User: The target is a NIPSNAP domain-containing protein from Rothia, and the binder is a nanobody, numbered sequentially along its chain.

Target: MQVELTRFRVRKGQEERAVEWMHFLRQNMDAVEQTLAPEKMYVETIFSEVRDGHMYLYWYSVQEQGAQPVEESEYRVDKEHLRFWREVIDPTFPGEDLTMEVLMMLPDVRKVASG

Starting binder: EVQLLESGGGLVQAGDSLRLSCAASGRTSSVITMGWFRQAPGKEREFVAAIRLGSGNTYYADSVKGRFTISRDNAKNTVYLQMNSLKPEDTAIYYCAASNVIGLGYPRREEFVEYWGQGTQVTVSS

Where is the site?

Reply: It spans target strands carrying E4, F8 and W59, a helix carrying D78, H81, L82 and W85, and nearby loops. The binder's CDR2 meets target E4 and D97, while CDR3 lies along the helix. All structures and binding effects here are computed, not measured. Each trial alters the best design so far, called the template.

User: Is predicted binding tighter or looser after R109Y+F112M?

Reply: Looser, so the template stays. In CDR3, Y109 still touches target D78 but cannot keep arginine's salt bridge. Binder F112 rests against target D78, H81 and L82, whereas methionine reaches only L82. Either loss could matter.

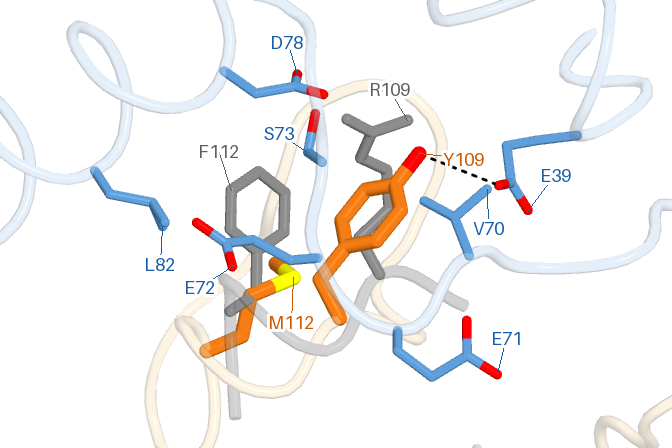
R109Y+F112M near target V70, D78 and L82, with old side chains gray, new ones orange and target residues blue. Only one of the repeated predictions is pictured each time, with dashes for its possible hydrogen bonds; some don't hold up in repeat predictions, and the text doesn't count them.

User: What is the impact of S29A+G105S on binding strength?

Reply: Predicted strength increases, and both substitutions enter the template. CDR1 position 29 only grazes target P94 either way. In CDR3, glycine's faint contacts give way to serine's hydrogen bonds with target E74 and D78. A hydroxyl suits these acids, making G105S the likelier contributor, though this trial cannot separate the two.

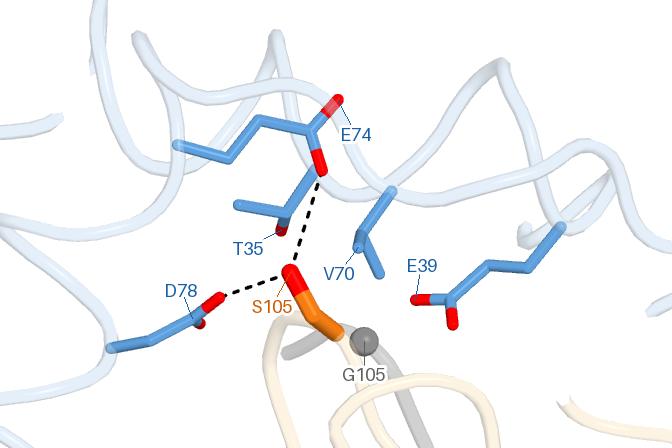
G105S beside target E74 and D78.

User: Compared with the template, does S55A+N57Y improve binding?

Reply: No, predicted binding declines sharply. In CDR2, both original residues hydrogen-bond to target E4, and neither replacement does, although Y57 lies against target Q2, V3 and E4. Losing both bonds together, or accommodating the ring, may be costly.

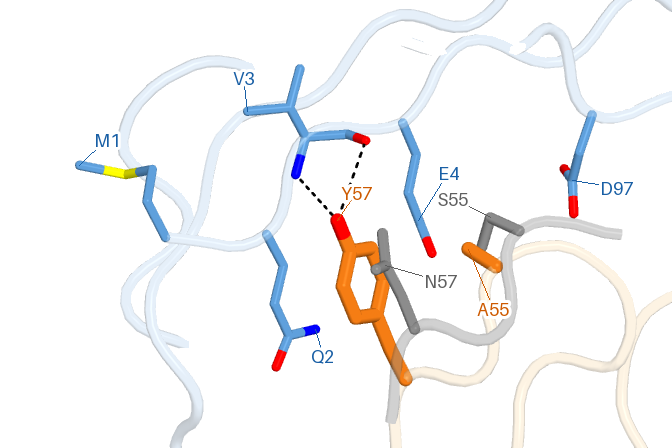
S55A+N57Y near target Q2, V3, E4 and D97.

User: What happens to binding with S55H+V101W?

Reply: It is predicted to get much weaker. Binder H55 keeps a hydrogen bond to target E4, and W101 in CDR3 adds target H81 to valine's contacts with L82 and W85. These contacts do not explain the drop, though the extra bulk may disturb the fit.

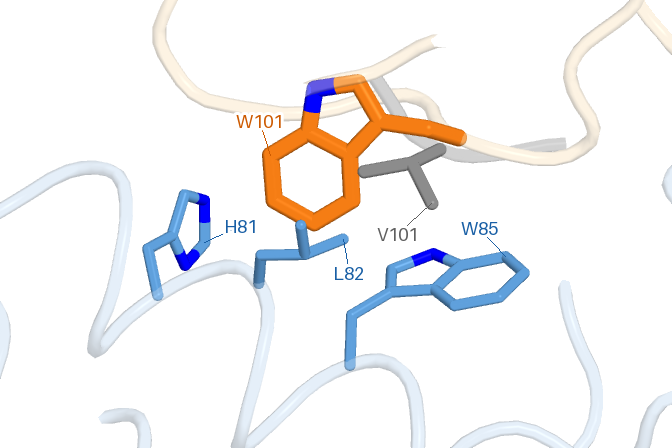
V101W against target H81, L82 and W85.

User: Does Y59S give better affinity than the template has?

Reply: Yes, better predicted affinity, so it is carried forward. This CDR2 tyrosine hydrogen-bonds to target E4 and leans on Q63, while serine merely brushes target Q65. Binder L104 gains contact with target V32, so a smaller residue may let the binder settle differently, but the local contacts offer no explanation.

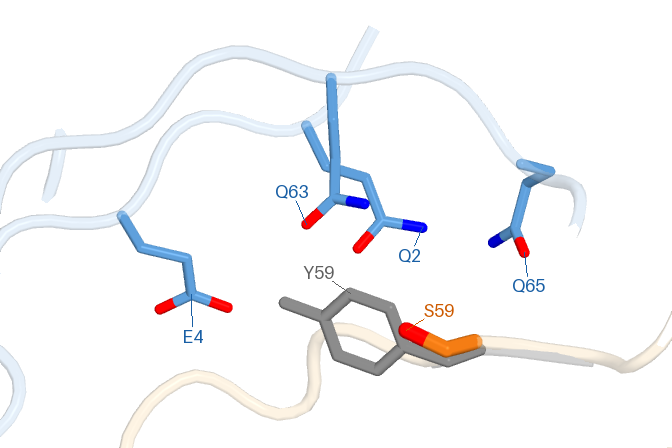
Y59S near target E4, Q63 and Q65.

User: Consider I102M+R108F. Does it raise, lower or preserve binding?

Reply: It greatly lowers predicted binding, and the binder shifts. In CDR3, M102 retains isoleucine's contacts with target F8, W59 and W85. The template's R108 forms salt bridges with target E39 and E74 and hydrogen bonds to the backbone of target T35 and Q68, whereas phenylalanine finds no stable contact. An uncharged ring probably suits this acidic patch poorly.

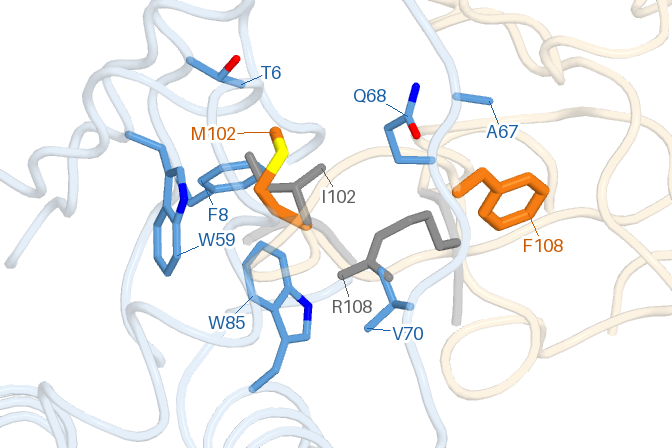
I102M+R108F with target F8, W59, Q68 and W85.

User: Tighter or looser after I102L+Y106R?

Reply: Much looser in the prediction. Binder L102 keeps the same aromatic partners. Also in CDR3, Y106 hardly reaches target E39, while arginine contacts target E39 and M41 and pairs with E44. Despite that new salt bridge the design suffers, and the contacts do not show which substitution is responsible.

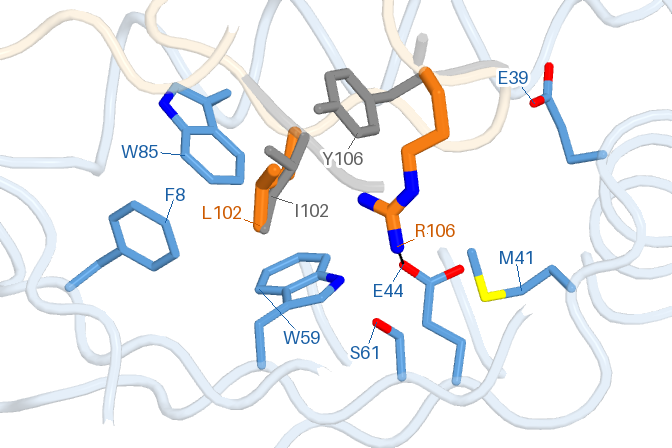
I102L+Y106R among target F8, E39, E44 and W85.

User: How does L104T affect binding strength?

Reply: Predicted strength decreases steeply. This CDR3 leucine nestles among target L25, V32, T35, V77 and H81. Threonine hydrogen-bonds to target T35 and touches L36, but seems too short and polar to fill that largely hydrophobic pocket.

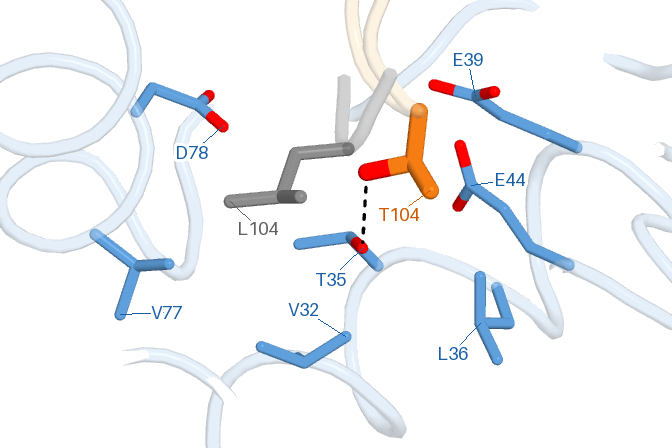
L104T near target V32, T35, L36 and V77.

User: Does the G54N+R109L version improve on the template?

Reply: No, modelled binding declines greatly. In CDR2, N54 presses against target D97, which glycine only skims. Binder L109 still touches target D78 but loses the salt bridge and the contacts with target V70 and Y75. As with tyrosine, removing the charge may hurt, though neither substitution is tested alone.

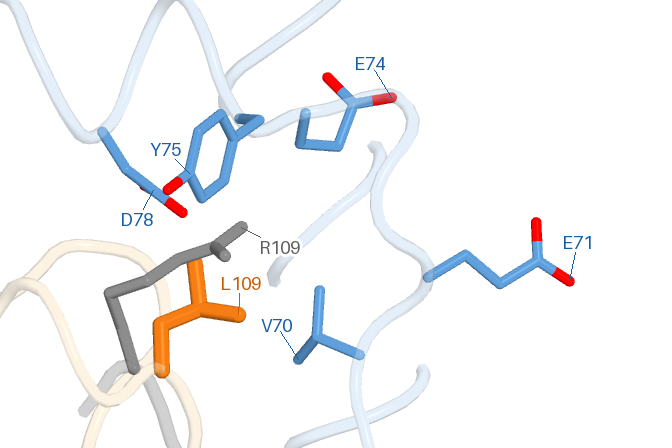
R109L beside target V70, Y75 and D78.

User: What happens if we go with S105A+R108G?

Reply: Predicted binding gets far weaker. Binder A105 touches target T35 but gives up serine's hydrogen bonds to target D78, and G108 keeps none of arginine's contacts. Both changes strip partners from the acidic patch, which plausibly explains the result.

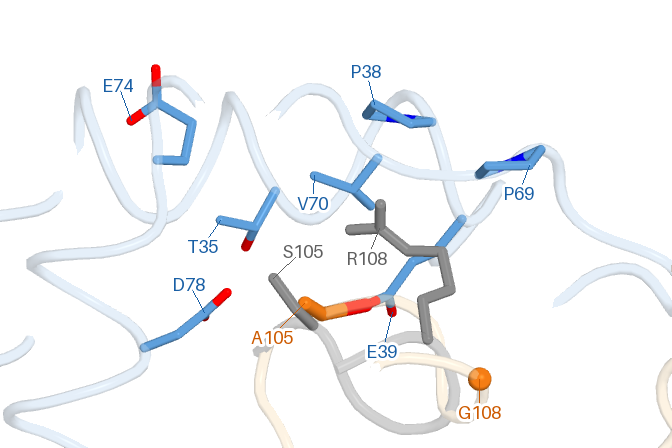
S105A+R108G near target T35, E39, E74 and D78.

User: Does L104N give better affinity than the template?

Reply: No, far poorer predicted affinity. Asparagine touches and hydrogen-bonds to target T35 but loses the rest of leucine's pocket. Since the two are similar in size, polarity is the likely problem.

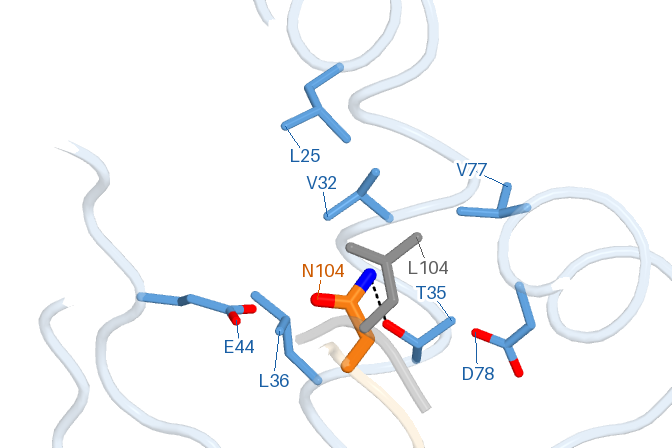
L104N among target L25, V32, T35 and V77.

User: Consider L104Q. Is binding raised, lowered or preserved?

Reply: Predicted binding is lowered substantially. The longer amide hydrogen-bonds to target T35 and reaches H81, yet misses leucine's target partners L25, V32 and V77. A hydrogen bond apparently cannot replace that hydrophobic packing.

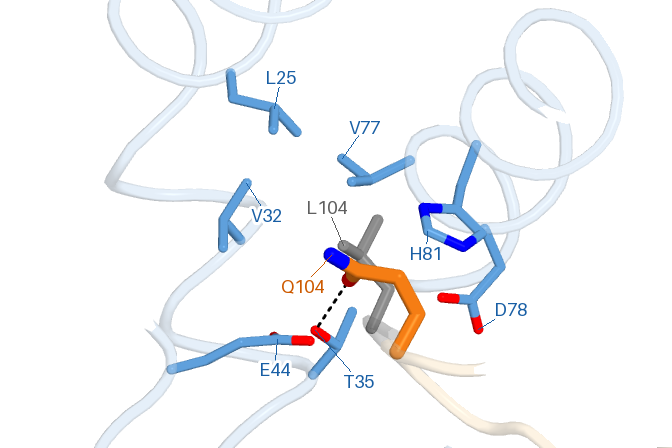
L104Q near target V32, T35, V77 and H81.

User: Tighter or looser binding after R52L+R108K?

Reply: Far looser, as predicted, with no reliable placement of the binder from which to read new contacts. The template's R52, in CDR2, forms salt bridges with target E4 and D97 and hydrogen-bonds to T6, which leucine's side chain cannot do. Lysine keeps the charge at binder position 108 but may not reproduce arginine's hydrogen bonding. Either could be responsible.

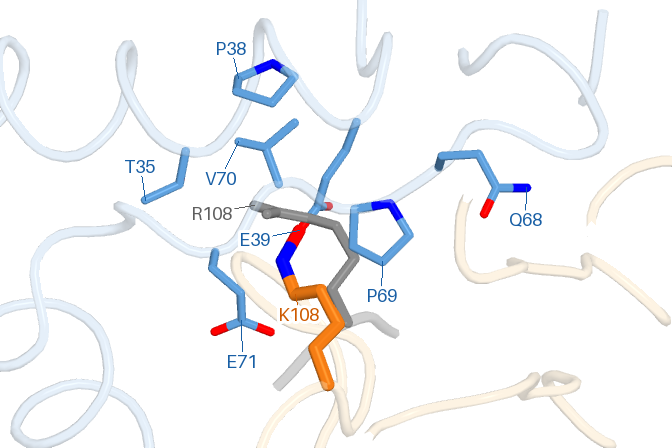
R108K near target T35, E39 and Q68.

User: Identify the impact of S105G on binding strength.

Reply: Computed strength decreases sharply. Returning to glycine trades the hydrogen bonds with target D78 for glancing contacts around target T35 and E39. This isolates position 105 and supports serine's role in the earlier gain.

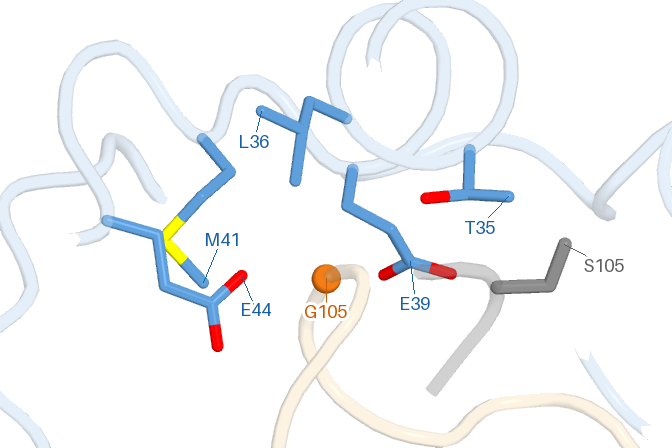
S105G, with the old binder laid onto the new pose, near target T35, E39 and E44.

User: Compared with the template, does I32L+S55I improve binding?

Reply: Yes, predicted binding improves, and both are kept. In CDR1, L32 stays on target F8 and exchanges target G95 for T6. Binder I55 replaces serine's hydrogen bond to target E4 with packing against target E4 and D97. A closer fit may outweigh the lost bond, though neither substitution can be credited alone.

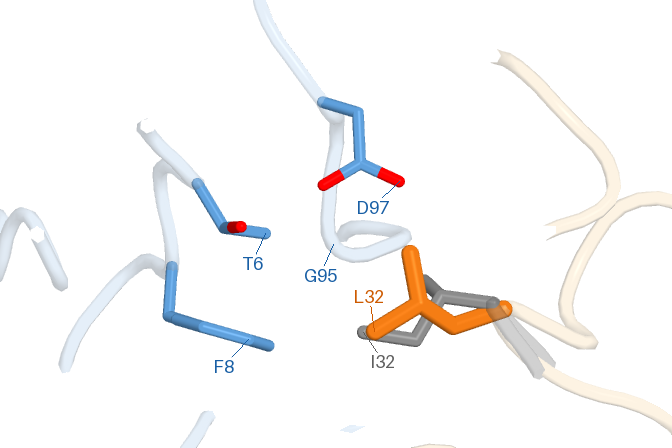
I32L beside target T6, F8 and G95.

User: What happens to binding with V101D?

Reply: It is predicted to weaken greatly, and the binder's position becomes too uncertain to assign contacts. Valine sits against target L82 and W85, a nonpolar surface where burying a charge is probably costly.

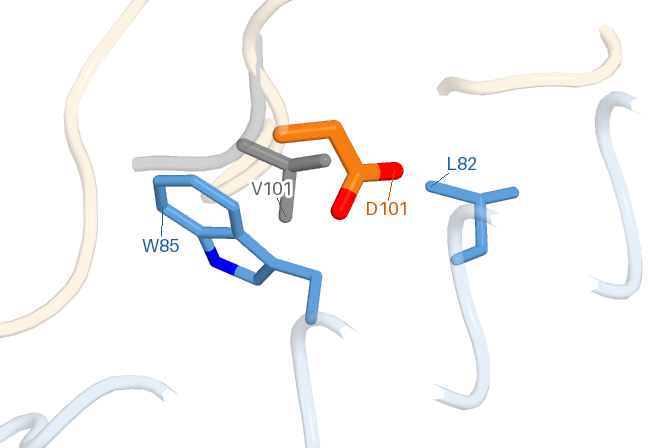
V101D with target L82 and W85.

User: Which design is best overall?

Reply: The one carrying S29A+I32L+S55I+Y59S+G105S. Its predicted binding is far better than the starting binder's, and its interface is modelled confidently.

Final binder: EVQLLESGGGLVQAGDSLRLSCAASGRTASVLTMGWFRQAPGKEREFVAAIRLGIGNTSYADSVKGRFTISRDNAKNTVYLQMNSLKPEDTAIYYCAASNVIGLSYPRREEFVEYWGQGTQVTVSS

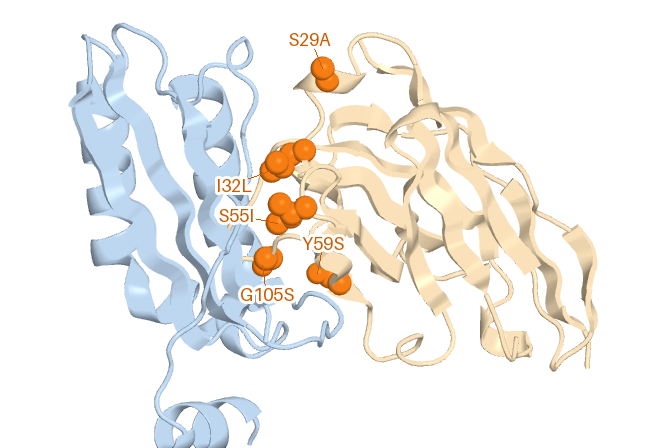
The final complex, with the target pale blue, the binder pale orange and the changed side chains as orange spheres.

User: What does this target want from a binder?

Reply: The predictions favor a CDR3 that combines hydrophobic packing with partners for the target's acids. Single substitutions give the clearest evidence: binder L104 for the pocket around target V32 and V77, binder V101 against target L82 and W85, and binder S105 for hydrogen bonding to target D78. They also favor serine over tyrosine at binder position 59.

Paired substitutions suggest, less firmly, keeping binder R52, R108 and R109 opposite the acids, N57 for hydrogen bonding, and L32, I55, I102 and F112 for packing. Avoid polar residues at binder position 104, negative charge at 101, glycine at 105 and loss of those arginines. Be wary of added bulk too, since a new contact need not mean stronger predicted binding.